The target is the plasmid mobilization relaxosome protein MobC from Myroides.

Target sequence: MKKNNQLLIRISDTQKEDWKQEADKNGMTLTEYITHKVEGNLGKSERRDILKFIEISTNTDSKVENNINQIAKWVNTHQQITVEKMDEYLLELEKYQRLIKERNTIFRKIILLLSEI

Starting binder sequence: EDEDEEDEDEEEKEEIIELASENLSKAYEIATNSISIAAKVGNEKLLEVAQEFKEDVKEEMKELAELM

Computed backbone of the complex, before any changes:
Amino acid sequence: MKKNNQLLIRISDTQKEDWKQEADKNGMTLTEYITHKVEGNLGKSERRDILKFIEISTNTDSKVENNINQIAKWVNTHQQITVEKMDEYLLELEKYQRLIKERNTIFRKIILLLSEI
Amino acid sequence: EDEDEEDEDEEEKEEIIELASENLSKAYEIATNSISIAAKVGNEKLLEVAQEFKEDVKEEMKELAELM
């Protein structure tokens, strides 16, 4: 690639040395390292790390699911619900809704990235 | 080679779609059951929340289907 432009930034001496050391560890020039971080491209390794994070988040959702299902089972058996259990049900349902929405947003972003060339 | 990378990306894409689909299917089931519970106990607030949740899940399902 032809490099016809300069970009000048002001950073601390410590920050410059840290970035240079990290670039050297990865076999990169300082310019390549900064470009890689700025562009924010997801590699296959980063995608796998994100998927593992989502899997762990799914296990957390399972705990909320179980809490909701336990209250539902109690209601089905007793044909009634206390005010305290109803308040708990509402809180758990709201939490579950938020977790599902956040995770699905991440799923859609990854699907779109994997569909690009 | 580019073809090998595209095959791996397509495989990962299919795995993520499967996870998202399973996730939404579970959420749909919980929302449906919550509506039933709200009706059984006659609680208007829970019914409103559960119905809104079910509509949100249905919208997410439509958005996922557009990516397939």

All structures and outcomes here are computed rather than measured, with effects on binding inferred from models of the complex.

## Design 1: p.Lys45Phe

The starting binder serves as the template, the best design so far. Its Lys45, early in the second helix, lies against target Leu90. With phenylalanine there, the design ranks about level, and the template stays. The ring meets the same leucine, apparently offering little beyond the lysine's hydrocarbon stem.

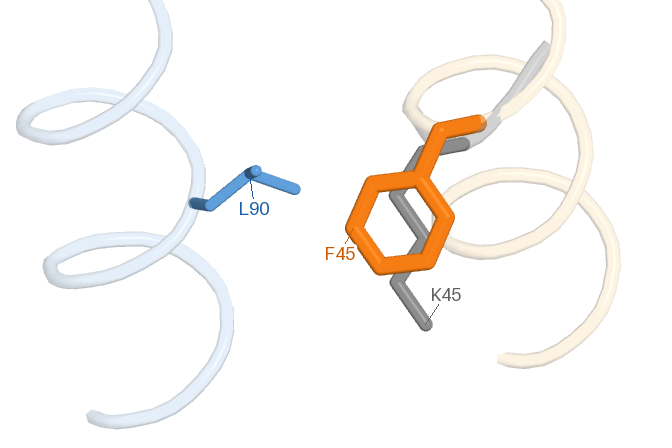
Binder p.Lys45Phe beside target Leu90, with the old side chain gray, the new one orange and target residues blue. Here and below, any dashes link polar atoms that lie close in one sampled model; the discussion ignores those that don't recur across predictions.

## Design 2: p.Ile30Asp and p.Ser34Gly

In the binder's first helix, Ile30 contacts target Glu65, Ile68 and Tyr96, while Ser34 hydrogen-bonds to target Tyr89. The pair comes out behind in the prediction and is dropped. Asp30 hydrogen-bonds to Tyr96 but loses Ile68 and brings negative charge near Glu65. Gly34 gives up the serine's bond. Either change could be responsible.

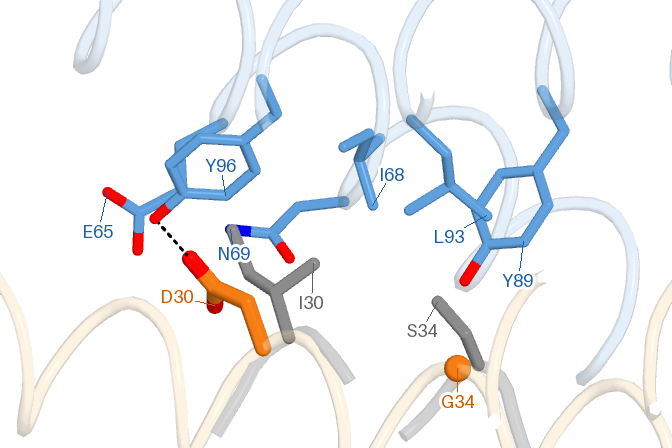
Binder p.Ile30Asp and p.Ser34Gly among target Glu65, Ile68, Tyr89 and Tyr96.

## Design 3: p.Ile37Phe

Binder Ile37, late in the first helix, rests against target Ala72, Val75 and Tyr89. Phenylalanine leaves the ranking essentially unchanged and is not kept. It adds target Ile81, but binder Val41 loses target Gln80, so the gain may be offset.

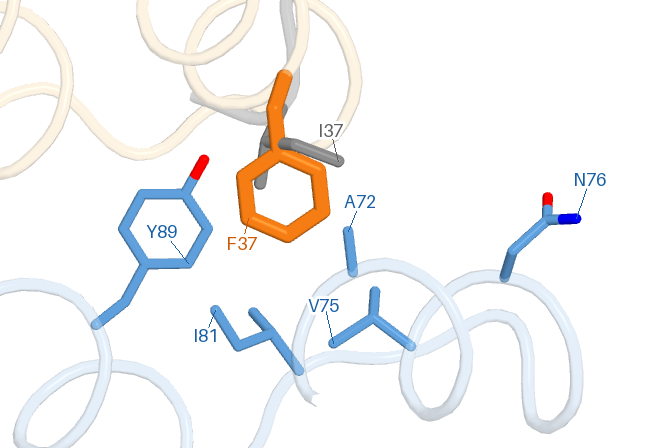
Binder p.Ile37Phe with target Ala72, Val75, Ile81 and Tyr89.

## Design 4: p.Ile17Val

Ile17 in the binder's first helix touches target Ile111. The valine design ranks alongside the template, which stays. The shorter side chain still reaches Ile111, suggesting that the extra carbon is dispensable.

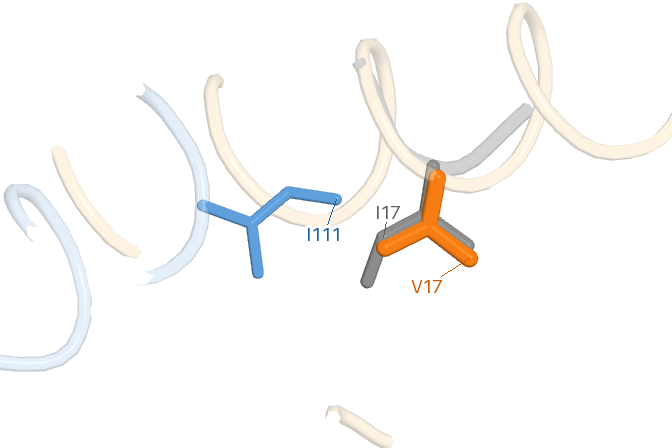
Binder p.Ile17Val next to target Ile111.

## Design 5: p.Glu63Asp

Near the end of the binder's second helix, Glu63 lies along target Arg108 and forms a salt bridge with it. Shortening it to aspartate makes no clear difference, and the change is set aside. Only a backbone hydrogen bond to Arg108 is seen, so the bridge probably contributes little.

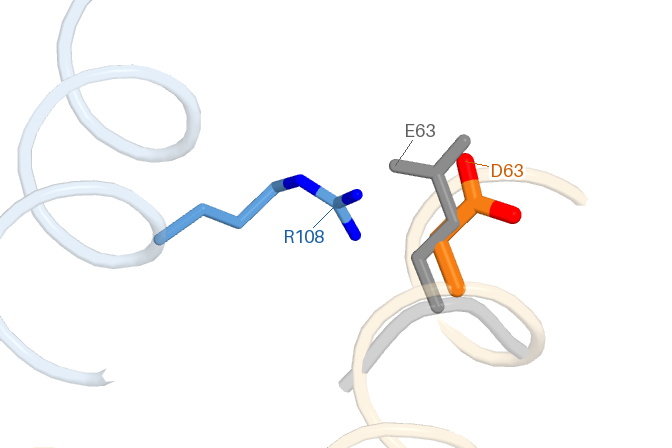
Binder p.Glu63Asp next to target Arg108.

## Design 6: p.Ser34Ile

This change alone replaces binder Ser34, the first-helix hydrogen-bond partner of target Tyr89. The design ranks far lower and is discarded. No reliable bound arrangement emerges, so contacts cannot explain the result. Plausibly, a branched side chain lacking a hydroxyl fits poorly where the binder runs close to the target.

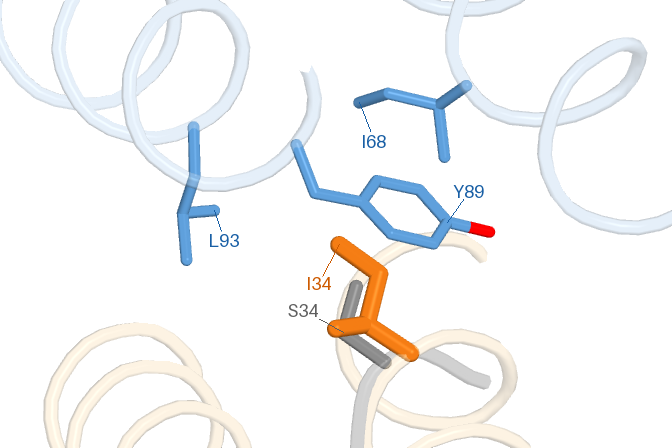
Binder p.Ser34Ile with target Ile68, Tyr89 and Leu93.

## Design 7: p.Lys13Glu and p.Phe53Trp

Lys13, in the binder's first helix, contacts target Ile111 and Leu114 and hydrogen-bonds to Ser115. Phe53, in its second, sits against target Leu93, Tyr96 and Gln97. Together the changes rank worse, and neither is kept. Glu13 retains only Leu114. Trp53 keeps the phenylalanine's partners, but nearby binder Asp56 loses its hydrogen bond to target Gln97. Both the lost lysine contacts and the bulkier ring may contribute.

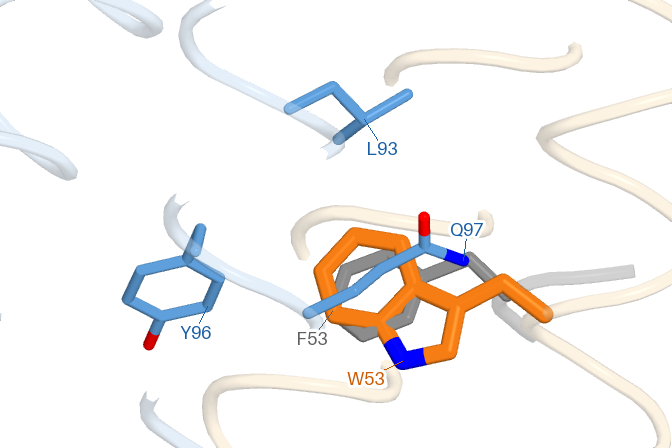
Binder p.Phe53Trp against target Leu93, Tyr96 and Gln97.

## Design 8: p.Glu12Asp and p.Ala27Ile

Both positions lie in the binder's first helix. Glu12 forms a salt bridge with target Arg47 and touches Leu114, while Ala27 meets target Ile100. This design comes out far behind in the prediction and is dropped. Asp12 preserves the bridge and trades Leu114 for target Leu51, and Ile27 adds target Tyr96. These contacts do not explain so large a fall. Crowding at position 27 is possible, but untested on its own.

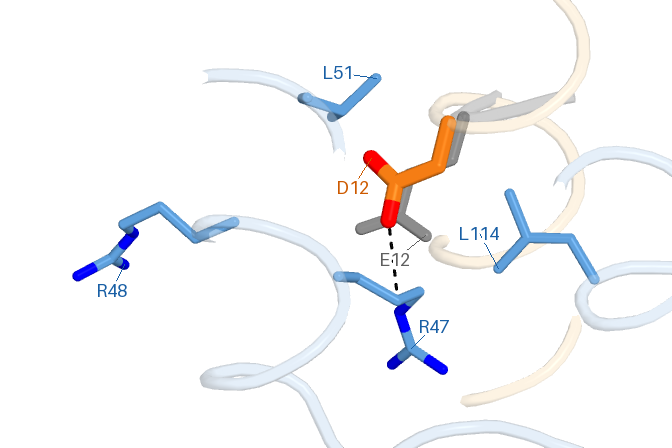
Binder p.Glu12Asp with target Arg47, Leu51 and Leu114.

## Design 9: p.Glu6Lys

Glu6, near the binder's amino terminus, has no lasting contact with the target. Reversing its charge leaves the rank much the same, and the template stands. Lysine finds no steady partner either, consistent with a position outside the interface.

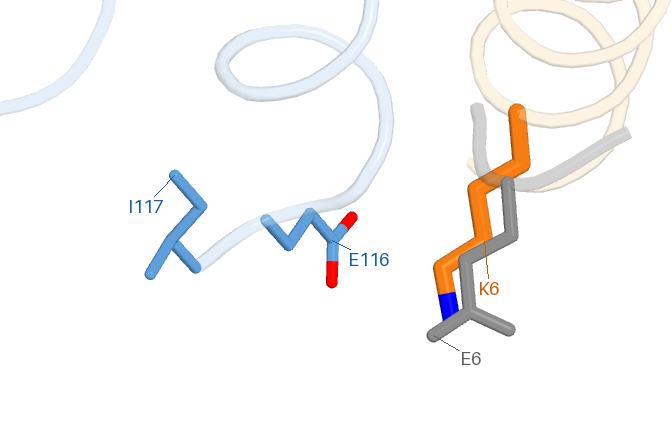
Binder p.Glu6Lys with target Glu116 and Ile117.

## Design 10: p.Ile30Val

Binder Ile30, against target Glu65, Ile68 and Tyr96, now changes alone. Valine ranks about even and is not adopted. It keeps the same partners, so a slightly smaller branched hydrophobe appears sufficient.

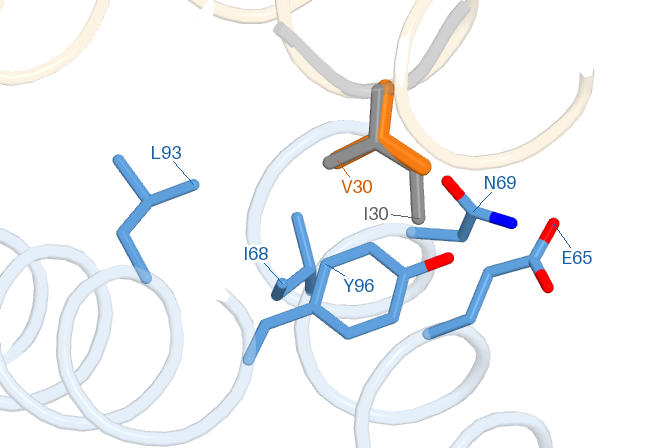
Binder p.Ile30Val among target Glu65, Ile68 and Tyr96.

## Design 11: p.Asn33Glu

Asn33 in the binder's first helix only grazes target Ala72. With glutamate the prediction hardly moves, and the template stays. The new side chain brushes target Asn69, Ala72 and Tyr89, none of which offers a complementary charge.

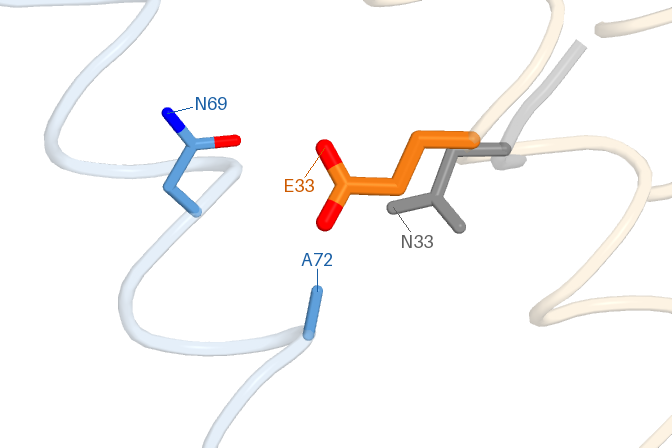
Binder p.Asn33Glu near target Asn69 and Ala72.

## Design 12: p.Glu12Phe and p.Val41Leu

These changes lie toward opposite ends of the binder's first helix. Glu12 pairs with target Arg47 and touches Leu114, while Val41 contacts target Gln80 and Ile81. The design ranks higher and becomes the template. Phe12 gives up the salt bridge but nestles among target Leu42, Arg47, Ile50, Leu51 and Leu114. Leu41 keeps the valine's partners and adds target Val75. Burying more nonpolar surface is the likely benefit, though neither change can be credited separately.

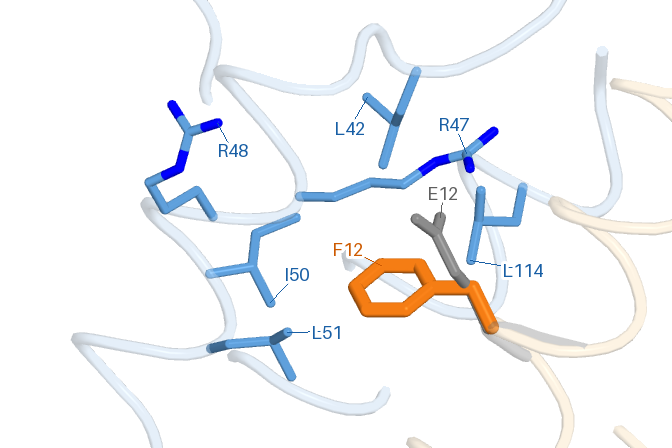
Binder p.Glu12Phe among target Leu42, Arg47, Ile50, Leu51 and Leu114.

## Design 13: p.Ile30Pro and p.Lys40Gly

In the binder's first helix, Ile30 contacts target Glu65, Ile68 and Tyr96, and Lys40 hydrogen-bonds to target Asn76. The combination ranks lower than the template and is discarded. Pro30 loses Ile68, as aspartate did, and Gly40 has no steady partner. Proline and glycine both tend to destabilize helices, which may compound these losses.

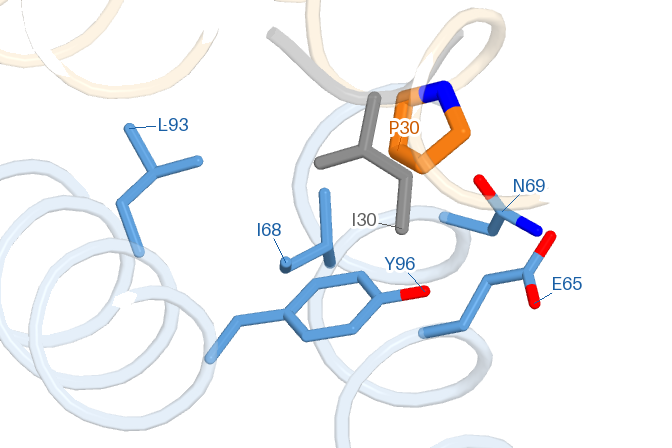
Binder p.Ile30Pro with target Glu65, Ile68 and Tyr96.

## Design 14: p.Asp9Asn

Early in the binder's first helix, Asp9 touches target Asn41 and Leu114 and forms a salt bridge with Arg47. Asparagine comes out neither ahead nor behind and is not kept. It preserves the contacts and hydrogen-bonds to Arg47, suggesting that a neutral polar partner suffices.

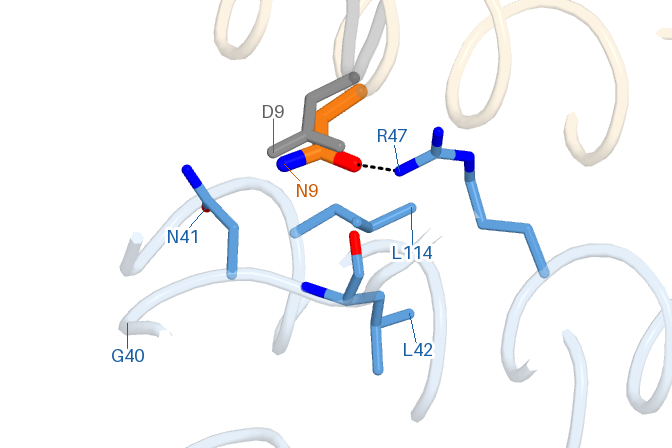
Binder p.Asp9Asn with target Asn41, Arg47 and Leu114.

## Design 15: p.Val49Leu

Val49 in the binder's second helix lies against target Leu90 and Leu93. The leucine design ranks similarly, leaving the template in place. Its extra reach adds target Glu94, a charged residue that probably offers little to a hydrophobe.

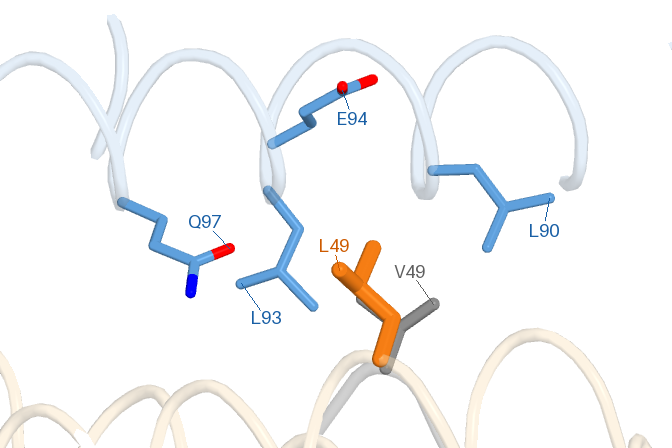
Binder p.Val49Leu beside target Leu90, Leu93 and Glu94.

## Design 16: p.Glu60Tyr

Glu60, in the binder's second helix, forms a salt bridge with target Arg108. Tyrosine comes out ahead in the prediction and enters the template. Its ring lies across target Ile100, Lys101 and Asn104. Nearby, binder Phe53 gains Ile100 and binder Glu63 hydrogen-bonds to Asn104. This broader packing likely outweighs the lost charge pair.

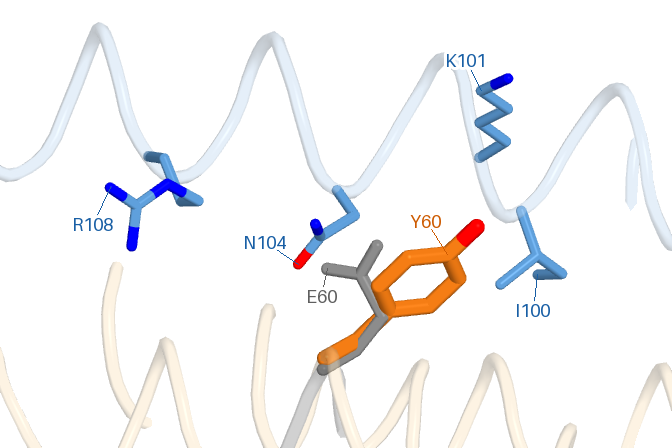
Binder p.Glu60Tyr with target Ile100, Lys101, Asn104 and Arg108.

## Design 17: p.Glu63Gln

Binder Glu63 now hydrogen-bonds to target Asn104 as well as lying along Arg108 and pairing with its charge. The rank holds steady with glutamine, and the template is retained. Only the salt bridge disappears, again suggesting that it matters little.

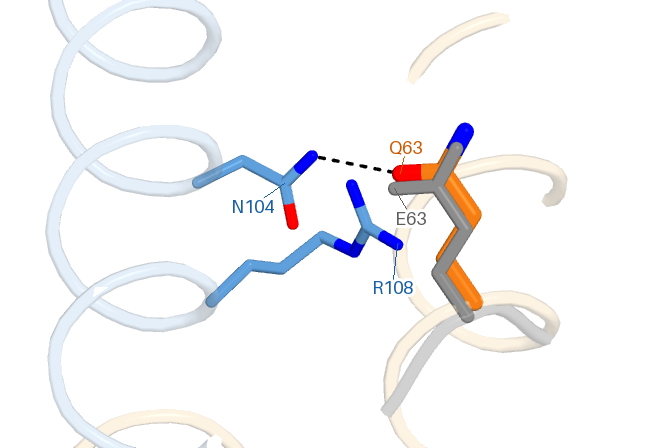
Binder p.Glu63Gln beside target Asn104 and Arg108.

## Design 18: p.Leu46Gln and p.Glu63Gly

In the binder's second helix, Leu46 contacts target Met86, Tyr89 and Leu90, while Glu63 engages target Asn104 and Arg108. The design ranks worse and is dropped. Gln46 keeps the same neighbors but places a polar amide on a largely nonpolar patch. Gly63 has only a backbone hydrogen bond to Arg108. Aspartate was tolerated with similarly sparse contacts in an earlier template, which points tentatively to position 46, although glycine may also loosen the helix.

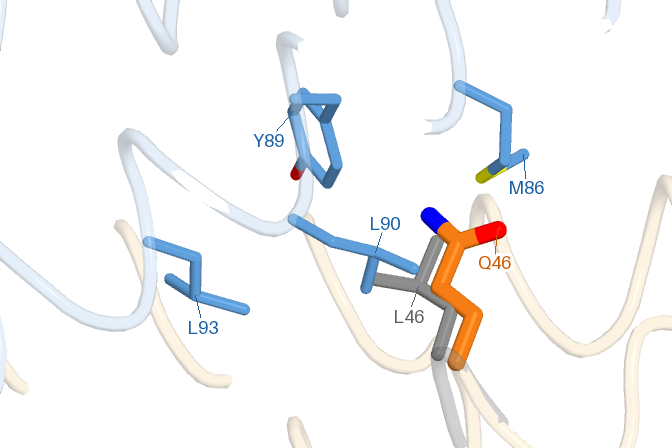
Binder p.Leu46Gln against target Met86, Tyr89 and Leu90.

## Design 19: p.Asn23Arg

Midway along the binder's first helix, Asn23 makes only glancing contact with target Asp61, Ile100, Arg103 and Phe107. Arginine ranks better and is carried forward. It hydrogen-bonds to target Ser57 and Thr58 and forms a salt bridge with Asp61. Reaching this polar cluster apparently outweighs the nearby positive charge of Arg103.

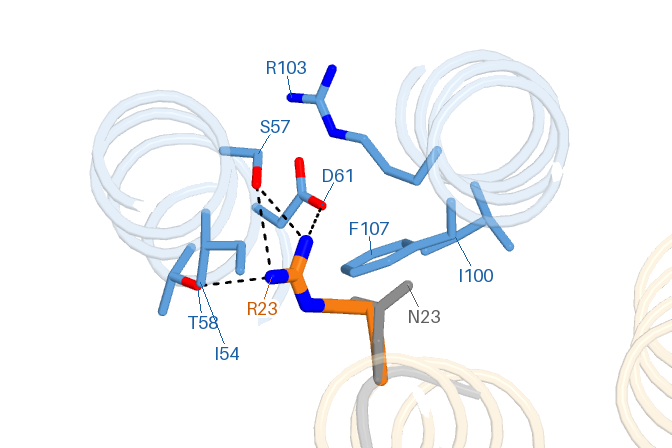
Binder p.Asn23Arg with target Ser57, Thr58, Asp61 and Arg103.

## What the predictions favor

Design 19 is the best overall, combining p.Glu12Phe, p.Asn23Arg, p.Val41Leu and p.Glu60Tyr. It ranks far higher than the starting binder, and its interface is predicted with confidence.

Final binder sequence: EDEDEEDEDEEFKEEIIELASERLSKAYEIATNSISIAAKLGNEKLLEVAQEFKEDVKEYMKELAELM

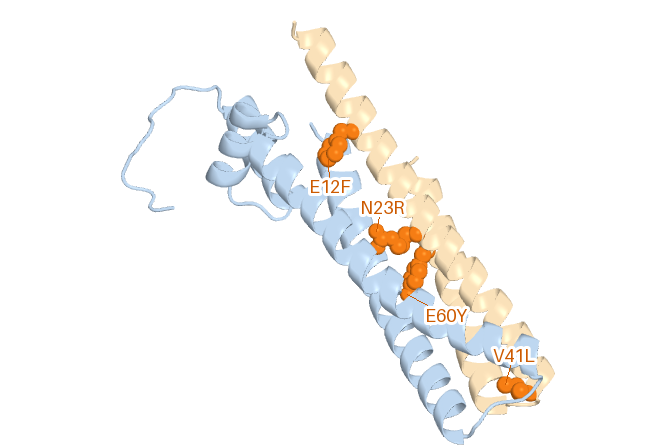
The final complex, with the target pale blue, the binder pale orange and side chains that differ from the start as orange spheres.

The predictions favor two helices covering a long, largely nonpolar face of MobC. Single changes support tyrosine at binder position 60, across target Ile100, Lys101 and Asn104, and arginine at 23, reaching target Ser57, Thr58 and Asp61. Phenylalanine at 12, by target Ile50 and Leu51, and leucine at 41, by target Val75 and Ile81, are favored as a pair.

Binder positions 17, 30, 37, 46, 49 and 53 supply further hydrophobic contact, with modest size changes tolerated at 17, 30, 37 and 49. Position 34 appears to suit a small hydrogen-bonding side chain facing target Tyr89. Negative charge at 9 and 63 seems optional, and the changes tried at 6, 33 and 45 make little difference.

The clearest change to avoid is isoleucine at binder position 34. Evidence from paired changes also cautions, less firmly, against bulk at 27, aspartate at 12, glutamate at 13, tryptophan at 53, polar residues at 30 or 46, and glycine or proline within the contacting helices.